# Side-chain changes in a minibinder against a Rotaria NHL repeat protein

Target, an NHL repeat-containing protein from Rotaria, or possibly one domain of it: MPGVIVAGNSIGGDNATQLSGPGGIFVDVFGILYVADSQNHRIQRWDNGALSGVTVAGTGVGGSNSSQLYYPRDIVVDSNDYMYIANAGDSRIIRWAPNSNTGECIVACSGIFGNGADQISLPFALAFDSYGSIYISDTFSSRVQKFEILDSFGYDIIVNNIDEVNEDERSDST

Starting minibinder, 67 residues: DEARQRENDMIGEILLYNTKKLLKINGGKSEELKIIISLLETYLETKDEKYLDEGIKRFRKWLKSQQ

Computed backbone of the complex, before any changes:
Amino acid sequence: MPGVIVAGNSIGGDNATQLSGPGGIFVDVFGILYVADSQNHRIQRWDNGALSGVTVAGTGVGGSNSSQLYYPRDIVVDSNDYMYIANAGDSRIIRWAPNSNTGECIVACSGIFGNGADQISLPFALAFDSYGSIYISDTFSSRVQKFEILDSFGYDIIVNNIDEVNEDERSDST
Amino acid sequence: DEARQRENDMIGEILLYNTKKLLKINGGKSEELKIIISLLETYLETKDEKYLDEGIKRFRKWLKSQQ
């Protein structure tokens, strides 16, 4: 069975029909596709059947200010269309409200590589469980960290790392 | 191939950016971080993967030592 191209034009680049080095993707229940367009430092949204994408996070210029992303590697989206981005180049997890020009850091907000409980060194992937906790691969520290968000409907940045003291199995996210 | 090199370049740039941040916090005094930076810069210039591999290996070891 052949696949069908649904985003990007196979040439590679930074315009609305192109991607460069895309990382993780998320498809919502309506078939809307979000792509971590890593080398273009942006998140692209492709509506079902769209001919081009729309930049929904990041400016396209890599950097660390609140409007920018730096090599984003993964994206998940909640039921209120908030985006959660593994901003790997900047060592942070960013929450980005729909239609916002800026994002907010919610995890590892010093942005400093390290192996502390509040640090992440090259976040490669993230996922939510059914209780709203976020799991993040911490590639250079060879671990997966779990952070508990105390209010699953909240826009407050509440992060509680419960999993650092547990002896749970490492996820196969490597 | 080109896809693998593109991924390696991204890893090299990310690690270089973050290692330079760490060196500034260290007051410019860590010889190991300077060596790592030099290896990563050499990889990005030459595309010889041995420099990236050594840079990553040294960074992981340095990270463990920072307990």

The target site combines aromatic and aliphatic side chains (Y70, Y71, I112, F113, L122, F124, F140) with polar and charged ones (Q39, S64, R73, D90, S91). The binder meets it with helices 1 and 3.

All structures and binding effects described here are computed, not measured. Each candidate is made from, and compared with, the best design so far, called the parent. Changes are always in the binder.

## Candidate 1: E13->P and Y17->R

In helix 1, E13 hydrogen-bonds to and rests against target Y71, while Y17 hydrogen-bonds to target S64 and lies against Y70. What happens with proline and arginine in their places?

Result: The pair is predicted to impair binding. R17 keeps the tyrosine's partners and adds a hydrogen bond to the target G89 backbone and a salt bridge to D90, but P13 only grazes the target. Proline may strain the helix, and the lost ring at position 17 may also matter.

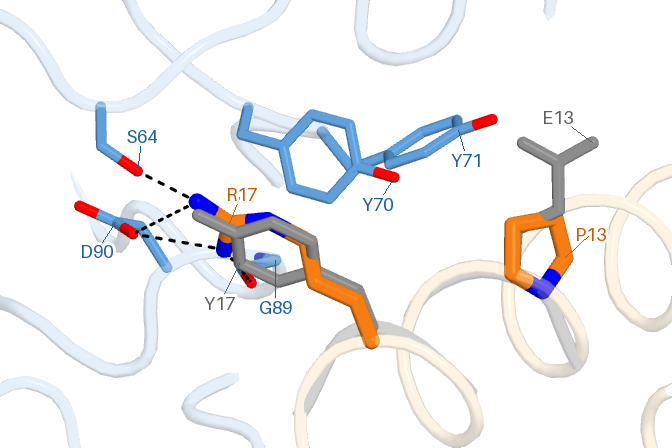
E13->P and Y17->R, with old side chains gray, new ones orange, and target S64, Y70, Y71 and D90 blue. In every panel, a dashed line is a polar contact in that particular model; a bond that most other predictions lack is treated as absent in the text.

## Candidate 2: R60->K

R60, in helix 3, lies against target F140 and hydrogen-bonds to S142 and the backbone of T139 and F140. How does lysine compare?

Result: The change is predicted to be neutral. K60 loses the hydrogen bonds but still meets target F140, now joined by binder I56. Those bonds appear to contribute little, or the added packing offsets them.

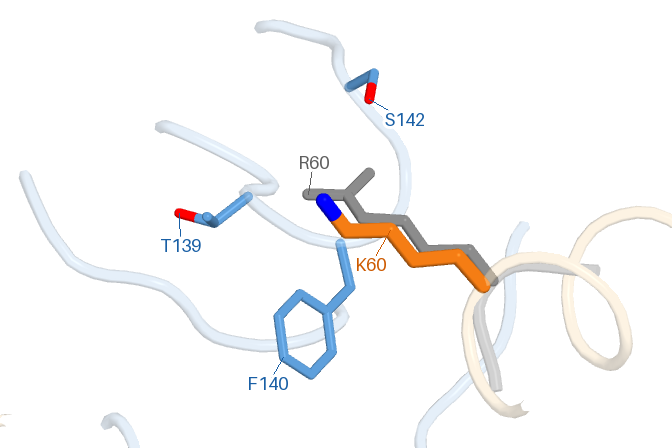
R60->K beside target T139, F140 and S142.

## Candidate 3: E7->D and M10->D

Early in helix 1, E7 forms a salt bridge with target R73, and M10 rests on target Y71 and R73. What if both become aspartate?

Result: Affinity is expected to stay about the same. D7 has no lasting contact, but D10 takes over the salt bridge, hydrogen-bonds to target Q39 and touches Y71. One carboxylate seems to stand in for the other.

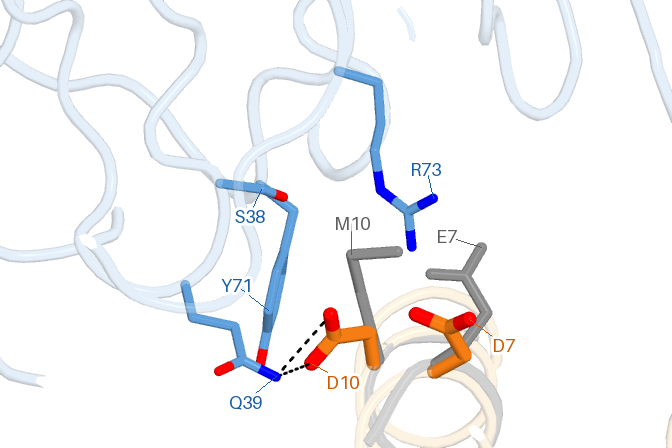
E7->D and M10->D with target Q39, Y71 and R73.

## Candidate 4: F59->L

F59, in helix 3, sits against target F113 and F140. What does a smaller, aliphatic side chain do here?

Result: Leucine is predicted to improve binding greatly, and this candidate becomes the parent. L59 touches the same rings. Binder L15 now reaches target L122 and binder I56 reaches F140, while binder R60 and L63 lose contact with target S142 and N115, respectively. Leucine may let the helices settle more snugly, though the contacts alone do not explain so large an effect.

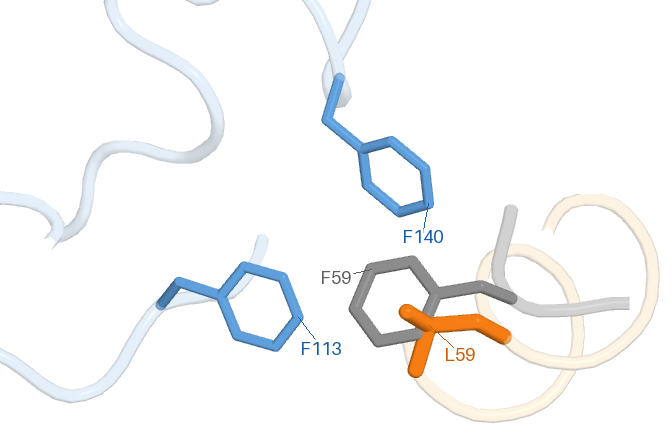
F59->L next to target F113 and F140.

## Candidate 5: R6->N

Near the start of helix 1, R6 leans on target Q39. Does a short, uncharged asparagine make a difference?

Result: The computed effect is negligible. N6 scarcely reaches target Q39, which suggests that this peripheral contact is dispensable.

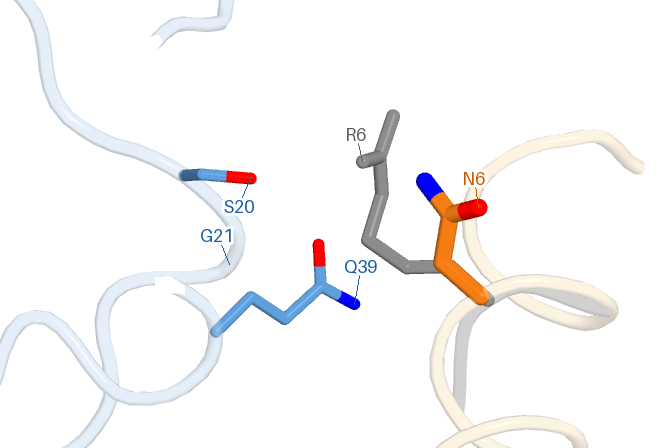
R6->N near target S20, G21 and Q39.

## Candidate 6: E13->D and R60->K

In the parent, E13 rests on target Y71, and R60 touches target F140 and hydrogen-bonds to its backbone. What follows when both are replaced but keep their charges?

Result: The candidate is level with the parent by the score. D13 touches and hydrogen-bonds to target Y71, while K60 stays against F140 without the backbone bond. Both positions seem to tolerate conservative changes.

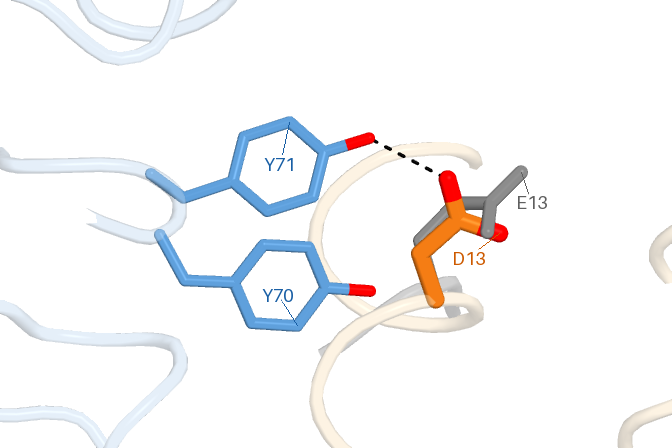
E13->D with target Y70 and Y71.

## Candidate 7: Y17->K and S30->N

Y17 engages target S64 and Y70, whereas S30 sits in a binder loop with no lasting target contact. How do lysine at 17 and asparagine at 30 fare?

Result: Together they are expected to reduce affinity. K17 retains the hydrogen bond to target S64 and the contact with Y70, and N30 stays off the interface. A flexible chain may cover target Y70 less well than a ring does, although the loop change could contribute.

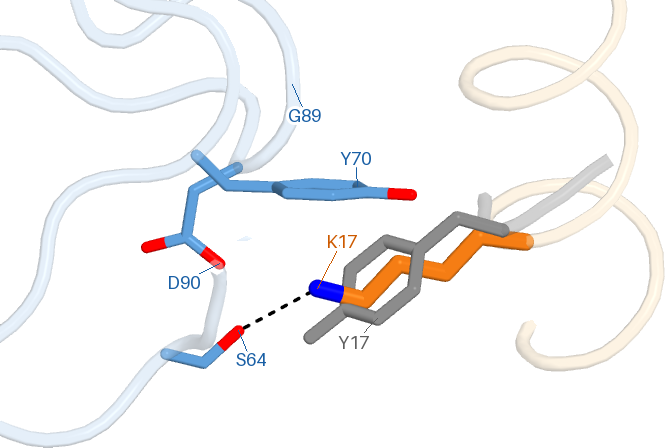
Y17->K among target S64, Y70, G89 and D90.

## Candidate 8: I14->L and N18->M

Midway along helix 1, I14 nestles among target Y71, A88, G89 and L122. Binder N18 hydrogen-bonds to target S91 and the G89 backbone, and touches F113. What comes of leucine at 14 and methionine at 18?

Result: The combination is computed to be strongly unfavorable. L14 keeps the isoleucine's neighbors and adds target Y70. M18 still touches target F113 but loses the hydrogen bonds, and the salt bridge from binder K21 to target D90 disappears. The lost polar contacts are a likely cause, but neither change is tested alone.

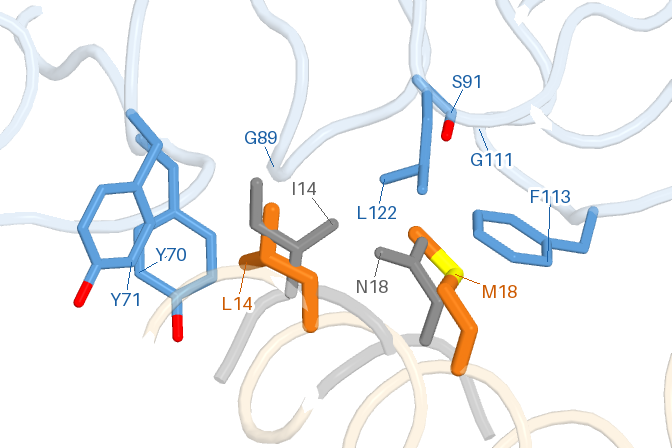
I14->L and N18->M with target Y71, G89, S91, F113 and L122.

## Candidate 9: E7->V and K21->H

E7 pairs with target R73. Further along helix 1, K21 pairs with target D90, hydrogen-bonds to the G111 backbone and touches I112, close to the like-charged R92. What do valine at 7 and histidine at 21 do?

Result: Little change in affinity is expected. V7 makes no stable contact, and H21 keeps only target I112. The salt bridges may be worth little in competition with water, or relief from repulsion by target R92 may balance their loss.

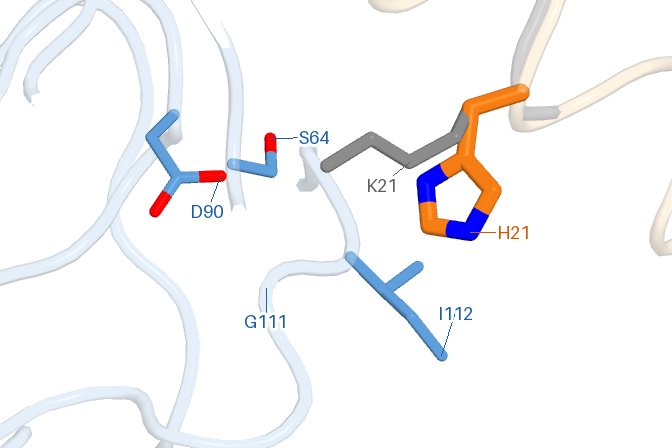
K21->H near target D90, G111 and I112.

## Candidate 10: L15->S and N18->F

L15, in helix 1, lies against target F113, L122 and F140, and binder N18 hydrogen-bonds to target G89 and S91. What if the first turns polar and the second aromatic?

Result: Binding is predicted to be severely impaired. S15 loses its hold on the hydrophobic patch. F18 covers target G89, D90, S91 and F113 without hydrogen bonding, and binder K21 parts from target D90. Both lost packing and unsatisfied polar groups could be responsible.

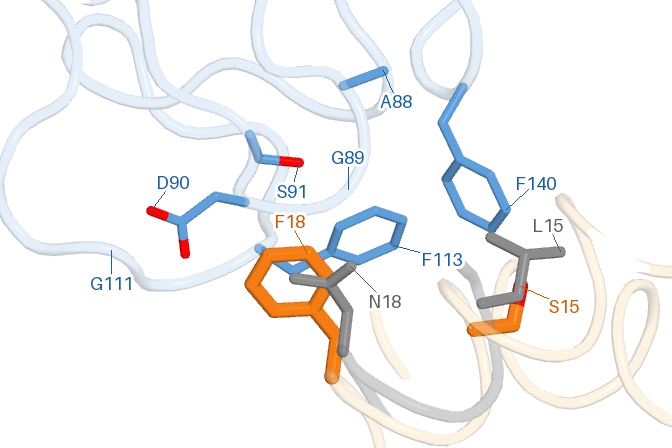
L15->S and N18->F with target G89, S91, F113 and F140.

## Candidate 11: Q5->R and L63->V

Q5, in helix 1, has no lasting target contact, while L63, late in helix 3, touches target G114 and F140. How do arginine and valine compare?

Result: The pair is predicted to be neutral. R5 remains off the interface, and V63 keeps target G114 while trading F140 for N115. This edge seems to accommodate a smaller aliphatic residue.

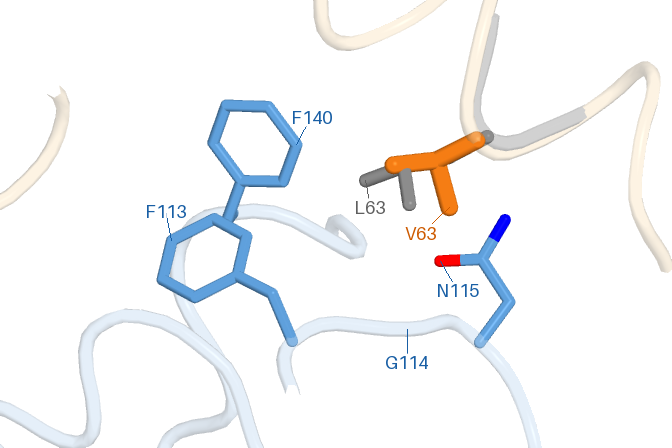
L63->V beside target G114, N115 and F140.

## Candidate 12: N18->L and Q67->T

N18 offers its amide to target G89 and S91, and the binder's terminal Q67 just brushes target N115. What is the effect of leucine at 18 and threonine at 67?

Result: This candidate is far inferior by the score. L18 touches target D90 and F113 but forms no hydrogen bonds to the target, and T67 makes no stable contact. Since leucine is close to asparagine in size and position 67 is hardly involved, the missing amide is the likelier cause.

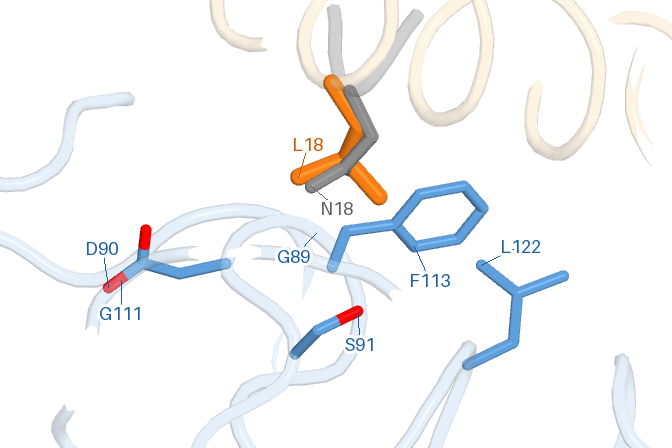
N18->L among target G89, D90, S91 and F113.

## Candidate 13: M10->D and I56->K

M10 rests on target Y71 and R73, and binder I56, in helix 3, on target F140. What happens when both hydrophobic residues become charged?

Result: The changes are expected to enhance affinity, and both join L59 in the new parent. D10 hydrogen-bonds to target Q39 and touches Y71, while K56 still meets F140, presumably through its methylene groups. The new hydrogen bond may help, but D10 also appears in the neutral candidate 3, so neither change can take sole credit.

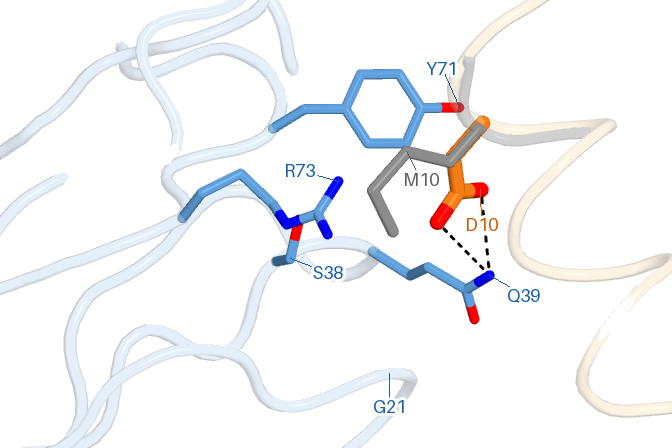
M10->D with target Q39, Y71 and R73.

## Candidate 14: I11->Y

I11, in helix 1, only skims target L122 and F124. What does a larger, aromatic side chain do there?

Result: Tyrosine is predicted to be deleterious, even though Y11 lies against target L122, F124 and F140. The added contacts do not explain the outcome; crowding or a buried hydroxyl is possible.

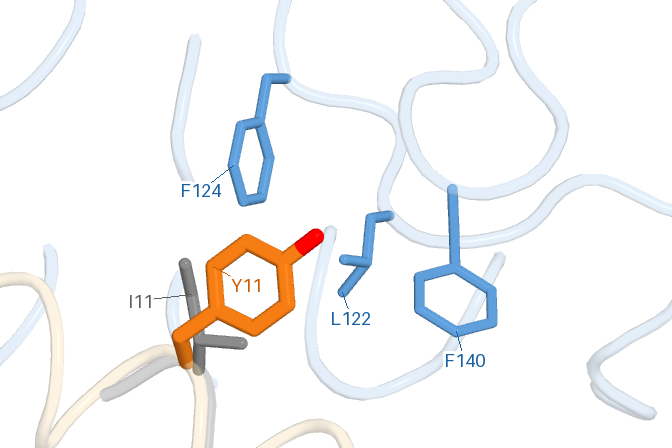
I11->Y next to target L122, F124 and F140.

## Candidate 15: Y17->V

Y17 still hydrogen-bonds to target S64 and lies against Y70. How does a short, branched valine fare?

Result: The change is computed to be unfavorable. V17 keeps target Y70 but loses S64, and new contacts from binder I11 and I14 to target F124 and A88, respectively, apparently do not compensate. The loss of tyrosine's reach and broad surface is a plausible reason.

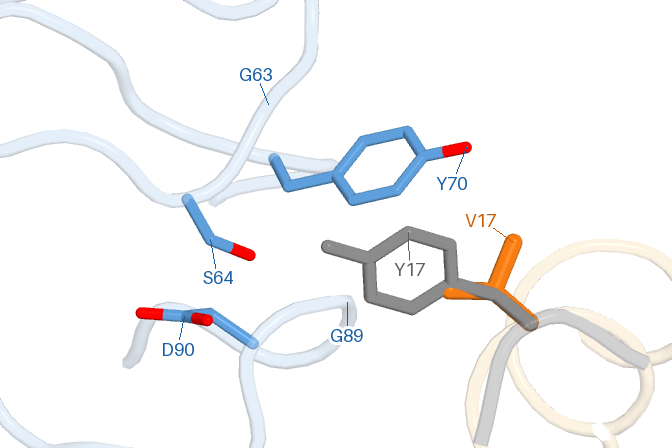
Y17->V near target G63, S64 and Y70.

## Candidate 16: Y17->A

Alanine suits a helix better than valine does. What happens when it replaces Y17 opposite target S64 and Y70?

Result: Alanine is predicted to impair binding. A17 touches target Y70 without bonding to S64, and binder I14 gains target A88. Helix preference thus seems not to be the issue. Because the arginine and lysine candidates keep the S64 bond and also fall behind, albeit with second changes, the ring itself probably matters.

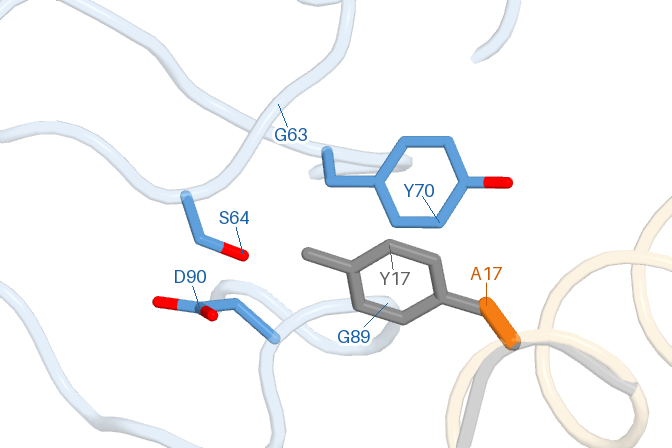
Y17->A near target G63, S64 and Y70.

## The resulting design

The best design overall is candidate 13, which carries M10->D, I56->K and F59->L. It is far superior to the start by the score, and its interface is predicted with confidence.

Final sequence: DEARQRENDDIGEILLYNTKKLLKINGGKSEELKIIISLLETYLETKDEKYLDEGKKRLRKWLKSQQ

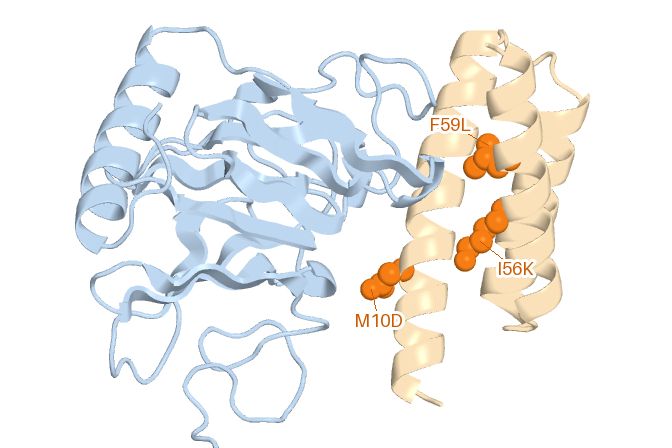
The whole final complex, with the target pale blue, the binder pale orange, and side chains that differ from the start as orange spheres.

## What does this target want from a binder?

The predictions favor an interface centered on the middle of helix 1. Binder position 18 favors asparagine, whose amide hydrogen-bonds to target G89 and S91. Every candidate with a hydrophobic residue there is computed to be much worse, although each carries a second change. Position 17 favors tyrosine, spanning target S64 and Y70.

Around these, the predictions favor aliphatic side chains of moderate size: binder I14 against target Y71 and L122, and binder L15 and L59 against target F113 and F140. Leucine in place of phenylalanine at 59 gives the clearest predicted gain from a single change. Binder D10 and K56 are favored as a pair, while positions 6, 7, 21, 60 and 63 appear tolerant of the replacements tried.

The predictions argue against losing the amide at 18 or the ring at 17, and against tyrosine at 11. Less certainly, they also disfavor proline at 13 and serine at 15. Extra contacts and salt bridges are no guarantee of better predicted binding here, where side-chain fit and well-placed hydrogen bonds appear to matter more.